Mutating a minibinder against a CENP-V/GFA domain protein

The target was a CENP-V/GFA domain-containing protein from Rhodosorus marinus, possibly just one domain of it. Its site consisted mostly of loops, with a few strand and helix residues. Every structure and binding effect described here was inferred by computation, and none was observed in an experiment.

Target sequence: MWLECTKEKKANMAQELKNKDGMVIEGSCHCGKVKIKFISYTPCPFNVCHCHTDTKTAGAYTVNIMGVTSSLEVTGKEHLQTYRAVLENPDGTTKLSQHERKFCSHCASYLYAWDERWAAAFYPFYSCIDTPLPAIPTVQQSHMMLESKMDFILVPPGVPSENMFEQFPNRSIAKWHRDHGYFVPDDVPS

Starting binder, 66 residues: MPSRRRDRQVTVEEFIEMLREADTLEDAREIVMYFVVHGGRDEVTFSEEDLEGLSPEIRALLRRVF

Predicted starting complex, target first:
Amino acid sequence: MWLECTKEKKANMAQELKNKDGMVIEGSCHCGKVKIKFISYTPCPFNVCHCHTDTKTAGAYTVNIMGVTSSLEVTGKEHLQTYRAVLENPDGTTKLSQHERKFCSHCASYLYAWDERWAAAFYPFYSCIDTPLPAIPTVQQSHMMLESKMDFILVPPGVPSENMFEQFPNRSIAKWHRDHGYFVPDDVPS
Amino acid sequence: MPSRRRDRQVTVEEFIEMLREADTLEDAREIVMYFVVHGGRDEVTFSEEDLEGLSPEIRALLRRVF
């Protein structure tokens, strides 16, 4: 009850959540003309998406991490282009997705996605990230949109069935990180 | 340091209004995906009033997800 301020501060620091200050992350396209740098409180690449749009635009699947949009610095913006998916109605009419997928116009590397409706966060593509990210054991992976998974792609053995989703996951990226001992500020989308 | 207004979560009311404006089930699925990813599924419930005005397909989608 008395002045153990230093001990209490040490105890608070000892229980300190991972990544309290955020992680500075860098990434690049294959040709090097586009580079990105940003801060993430949610750097763990646990969340694997098998949706049809991602398998057509990025690769056999994507891995979603989340970054703080206001921290995003882009070098080589003149080579950065935007793709918006064509969404098709049952009657054959179409609409452009509001989701912006950013890629390098020279080498076609997919770099990140952003959506104005959720403007504070953006979604860097795992494959463009150069900074080493936290290792994720197979038991902690989450796989979503399995309904459109490519047939020859296997979900790793050891992914729990409760982390396998035909469509939507059961936790936000922010909540997953908080559940796994990471600091995520309250004003970051949860 | 970004403004706190720029970092606020999408409200249930805003989410439902986006769904009311969705032209297609595919548009609605995209809206739901990003709402879930941003934490909407963690702490949301929908009243019957919220669901009024949504197509049967979108209502079915919400029931499967939430």

The binder lay against the site mainly through its second helix, with its first and third helices and several loops contributing at the edges. Each mutant was made from, and compared with, the best design so far, which I will call the working design.

The first mutant was D23N+F35Y+L61N. Binder D23, in a loop, formed a salt bridge with target K95, F35 in the second helix grazed target W118, and L61 in the third rested on target F168. The mutant scored about level with the working design and was not kept. In a shifted pose, N23 hydrogen-bonded to target N89 and N61 to target Q167, perhaps offsetting the lost charge pair and hydrophobic contact.

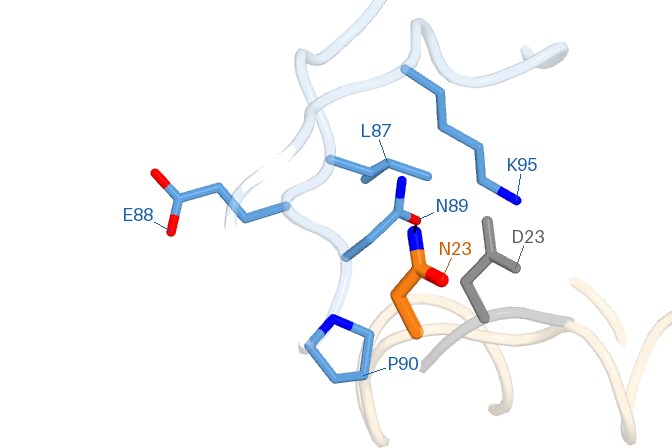
D23N near target N89 and K95, with the old side chain gray, the new one orange and target residues blue. Dashes in these pictures mark polar contacts in a single prediction; a bond that most other predictions lack is treated as absent in the text.

S3K+R6P+R8N changed the binder's N-terminal loop, where S3 and R8 had no lasting partner and R6 only brushed target A120. This mutant was predicted to bind better and became the working design. N8 hydrogen-bonded to the backbone of target W118 and A120 and packed against target P189, while K3 stayed free and P6 made only glancing contact. A short amide suits exposed backbone, so N8 was the likeliest contributor, though it was not tested alone.

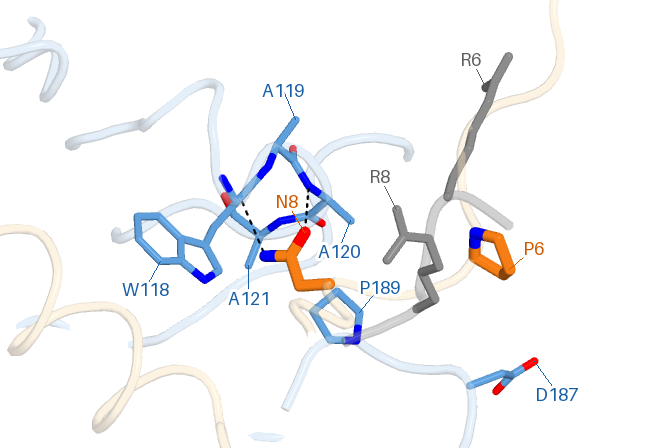
R8N and R6P near target W118, A120 and P189, with the old binder laid onto the new pose.

In V10M+T24H+E30S, the loop residues V10 and T24 had rested on target W118 and N89 respectively, and E30 in the second helix had hydrogen-bonded to target S97. The modelled interaction got weaker, and no reliable pose emerged. Serine may have been too short to stand in for glutamate, but there were no contacts to check.

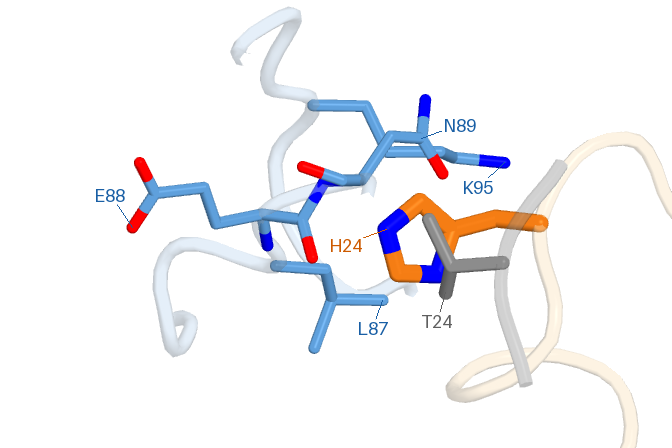
T24H beside target L87, N89 and K95.

Next came N8R+T24L+G39I. N8 held the target backbone at W118 and A120, T24 touched target N89, and G39, ending the second helix, skimmed target S172. The mutant scored far below the working design and could not be placed with confidence. Undoing the asparagine's hydrogen bonds was one plausible cost among the three changes.

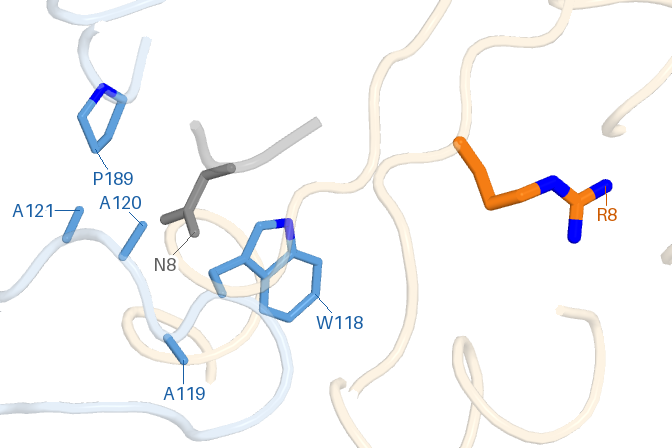
N8R near target W118 and A120, with the mutant laid onto the earlier pose.

N8R+M33F paired the same loop mutation with one in the second helix, where M33 lay against target M144, M145, F168 and P169. It underperformed in silico. R8 merely brushed target A120, whereas F33 kept most of the hydrophobic patch, apart from P169. The missing backbone hydrogen bonds seemed the more likely cause.

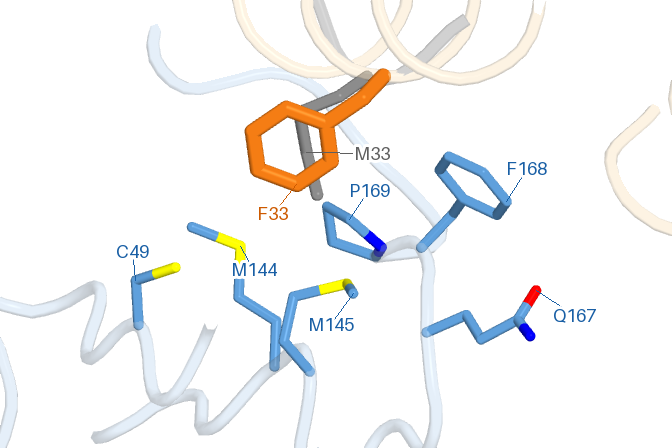
M33F among target M144, M145, F168 and P169.

V32Y+D42K altered V32, which sat on target F168 from the second helix, and the loop residue D42, which hydrogen-bonded to the backbone of target S172 and lay against target K175. Predicted binding was much worse, with no dependable pose. Tyrosine may have crowded the phenylalanine, and the new lysine may have been repelled by the target's own.

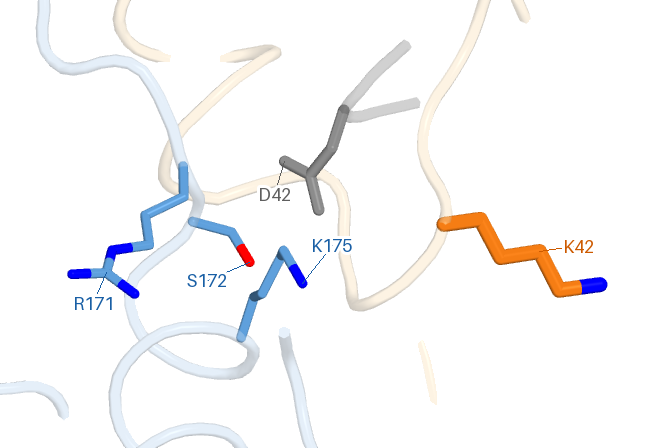
D42K near target S172 and K175, with the mutant laid onto the earlier pose.

In D7N+T24D+G39V, D7 had grazed target D187 and P189, T24 had leaned on target N89, and G39 had just reached target S172. The modelled interaction got stronger, and all three mutations were carried forward. D24 hydrogen-bonded to target N89 and packed against target K95, a favorable neighbor for an acid. N7 had no stable partner and V39 still only skimmed the target. Binder R41 gained a backbone hydrogen bond to target N170 while D42 lost its hold, so the benefit could not be pinned on one change.

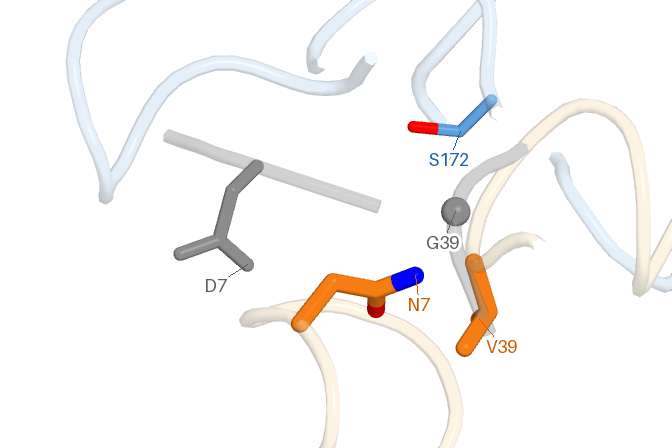
D7N and G39V, with target S172 drawn and the old binder laid onto the new pose.

V10L+E43A enlarged the valine resting on target W118 and trimmed a loop glutamate that hardly touched target K175. It scored below the working design. The binder docked differently, with L10 on target Q167 and F168 and A43 on target N89. Local contacts did not explain why such modest changes moved it.

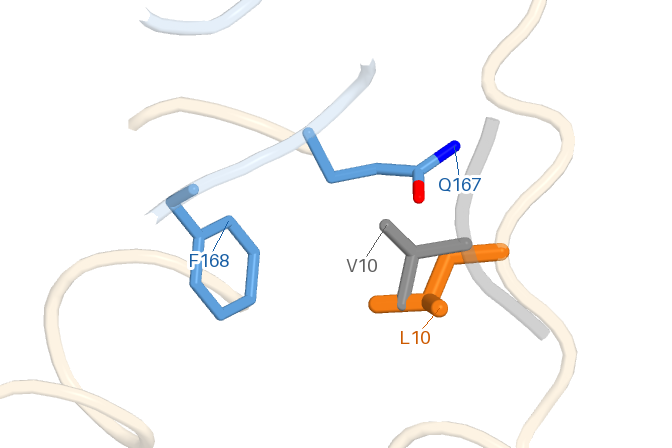
V10L near target Q167 and F168, with the old binder laid onto the new pose.

M18A+E30L+L61V touched all three helices. M18 packed against target R117 and W118, and L61 against target F168. E30 hydrogen-bonded to target S97 and formed a salt bridge with target R117, despite the like charge of target D115 nearby. This mutant was predicted to bind far worse. In a different pose, A18 met target F168, L30 lay by target P169, R171 and S172, and V61 had no partner. Shrinking two hydrophobic residues while removing a charge pair probably left too little to hold the original arrangement.

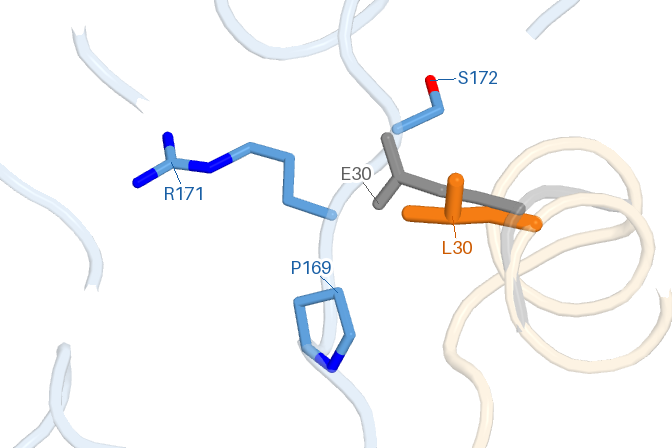
E30L near target P169, R171 and S172, with the old binder laid onto the new pose.

V32M+H38Y changed two residues of the second helix. V32 touched target F168, while H38 nestled among target M66, W118 and Y123 and hydrogen-bonded to that tyrosine. The mutant underperformed by a wide margin in silico. Both replacements kept their packing partners, but the hydrogen bond vanished, as did binder D27's salt bridge to target R117 and L61's contact with target F168. Aromatic packing alone apparently could not replace histidine's polar ring.

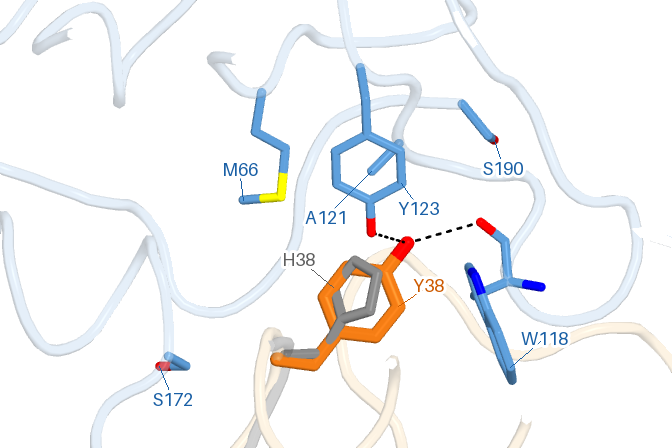
H38Y among target M66, W118 and Y123.

With E30Q+D42W, the glutamate paired with target S97 and R117 became neutral, and an aspartate that now only grazed target N170 became bulky. The modelled interaction weakened. The binder adopted another pose, with Q30 on target S172, I173 and S190 and W42 on target E88. Glutamine can hydrogen-bond but cannot form a salt bridge, so the charge may have helped position the helix.

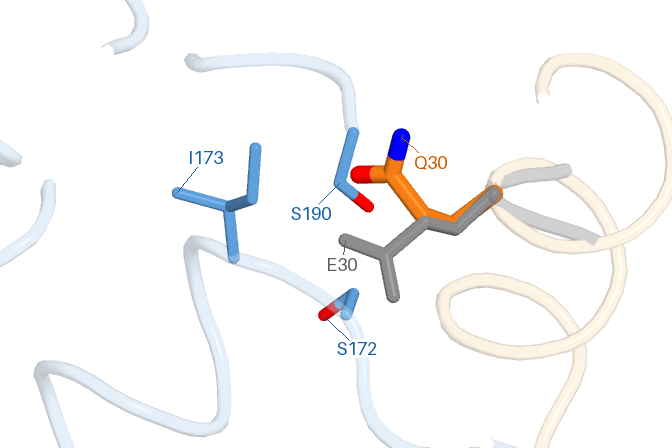
E30Q near target S172, I173 and S190, with the old binder laid onto the new pose.

D24Q+I31L+V65R followed. D24 engaged target N89 and K95, I31 in the second helix brushed target R117 and W118, and V65 in the third rested on target F168. The mutant scored far below the working design, without a trustworthy pose. Losing an acid beside a lysine and putting a charge against a phenylalanine could both have hurt.

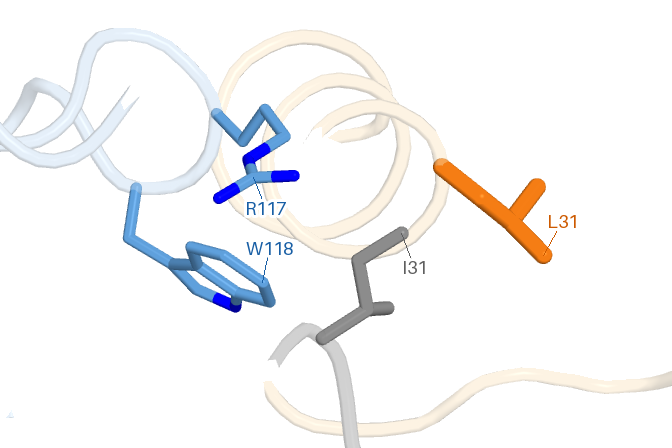
I31L near target R117 and W118, with the mutant laid onto the earlier pose.

R29A+M33W replaced an arginine in the second helix that formed a salt bridge with target E147, and the methionine in the patch around target M144 and F168. It was predicted to bind much worse. The pose shifted, W33 moved over to target H99, W118 and Y123, and binder V32 and V36 came off target F168 and P169. Tryptophan was perhaps too large for the patch, although the lost salt bridge may also have mattered.

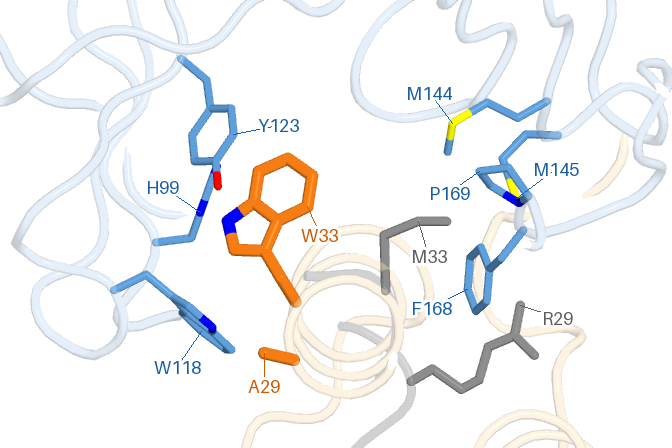
M33W and R29A, with target H99, W118, Y123, M144 and F168.

In F35L+H38Y, F35 had by now been packing against target W118, and H38 had been hydrogen-bonded to target Y123. The modelled interaction became far weaker. In a shifted pose, L35 lost contact, and Y38 touched target M66, Y123 and I173 without the hydrogen bond. Binder V10 also left target W118, and Y34 lost its hydrogen bond to target H99, suggesting that this aromatic cluster fitted together as a unit.

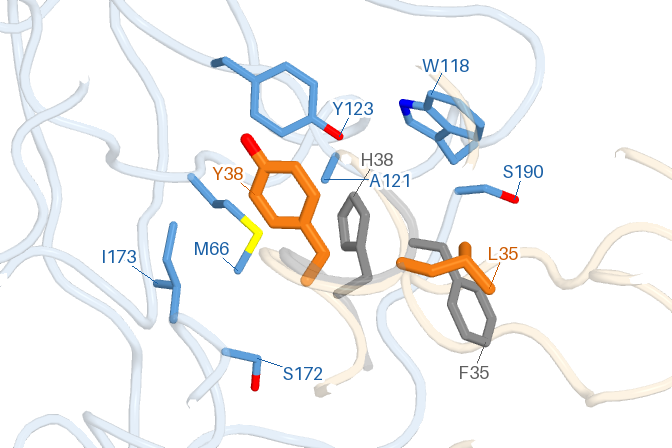
H38Y and F35L near target M66, W118, Y123 and I173.

R4D+M33F reversed the charge of an N-terminal residue with no steady partner and again replaced the methionine lying on target M144, M145, F168 and P169. It outperformed the working design in silico and took its place. F33 packed against target M144, F168 and P169, where a flat ring suits both an aromatic and a proline. D4 stayed free, but binder P6 settled on target D187 and N7 hydrogen-bonded to the backbone of target W118. Either mutation could have helped, and the result pointed to N8R as the likelier problem in N8R+M33F.

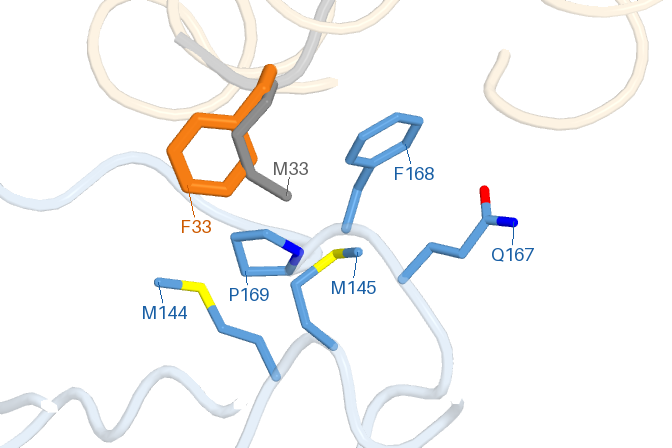
M33F against target M144, F168 and P169.

V36A+V37F+R41Q addressed the end of the second helix and the following loop. V36 rested on target P169, V37 packed against target I173 with a hydrogen bond between their backbones, and R41 hydrogen-bonded to the backbone of target F168 and P169. The mutant scored far lower. A36 lost contact, Q41 barely reached the target, and F37 touched target M144 and I173 without the backbone bond. The extra bulk may have pushed the two backbones apart.

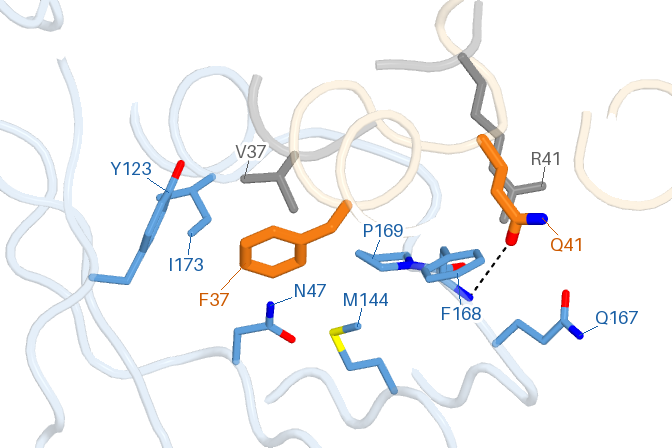
V37F and R41Q near target M144, F168, P169 and I173.

In N8R+D24L+H38I, each original residue made a hydrogen bond: N8 now to the backbone of target D186, D24 to target N89, and H38 to target Y123. Predicted binding was far worse, and no convincing pose was found. Disturbing polar anchors in three separate places was probably too much.

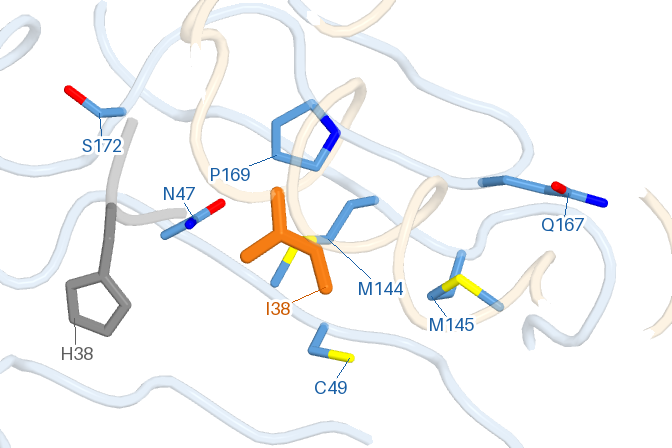
H38I with target M144, P169 and S172, the mutant laid onto the earlier pose.

D27Q+H38L+R41Y replaced D27, which formed salt bridges from the second helix to target K95 and R117, along with H38 at target Y123 and R41 at the backbone of target F168 and P169. It underperformed heavily in silico. The pose shifted, Q27 only brushed target K95 and Q98, L38 kept just its packing on target Y123, and Y41 had no partner. The lost salt bridges and hydrogen bonds offered a likely explanation.

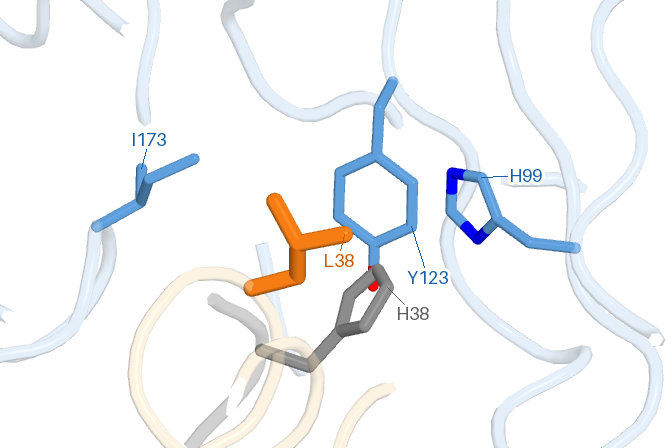
H38L near target H99, Y123 and I173, with the old binder laid onto the new pose.

The best design overall was therefore the one produced by R4D+M33F, carrying S3K+R4D+R6P+D7N+R8N+T24D+M33F+G39V relative to the start. It was predicted to bind far better than the starting binder, with a confidently modelled interface.

Final binder: MPKDRPNNQVTVEEFIEMLREADDLEDAREIVFYFVVHVGRDEVTFSEEDLEGLSPEIRALLRRVF

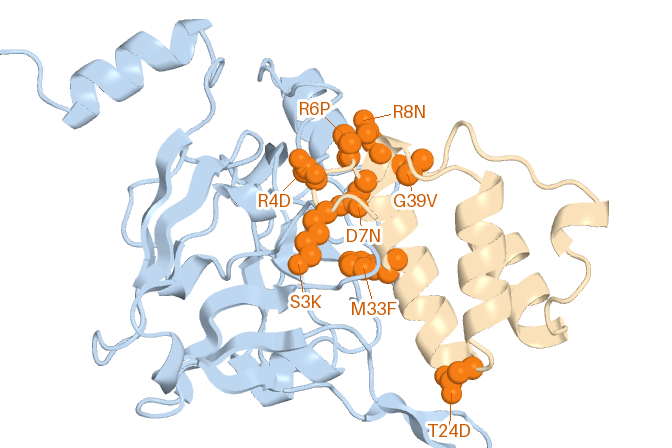
The whole final complex, with the target pale blue, the binder pale orange and side chains that differ from the start as orange spheres.

Because mutations always came in groups, the lessons for single positions remain inferences. The predictions favored a binder whose second helix covered two hydrophobic regions. At target M144, F168 and P169, they favored phenylalanine at binder position 33, flanked by small valines at 32 and 36 and supported by L61 and V65. Around target W118 and Y123, they favored binder V10, M18, Y34, F35 and especially H38, whose hydrogen bond was absent from every replacement that could be placed.

Around that core, the predictions favored acids at binder positions 24, 27 and 30, facing target N89, K95, S97 and R117. They also favored residues that held the target's backbone: asparagines at 7 and 8, valine at 37 and arginine at 41. The changes to avoid, judging by the mutants that scored lower, were neutralizing those acids, replacing H38, restoring arginine at 8, and adding bulk such as tyrosine at 32, tryptophan at 33 or phenylalanine at 37.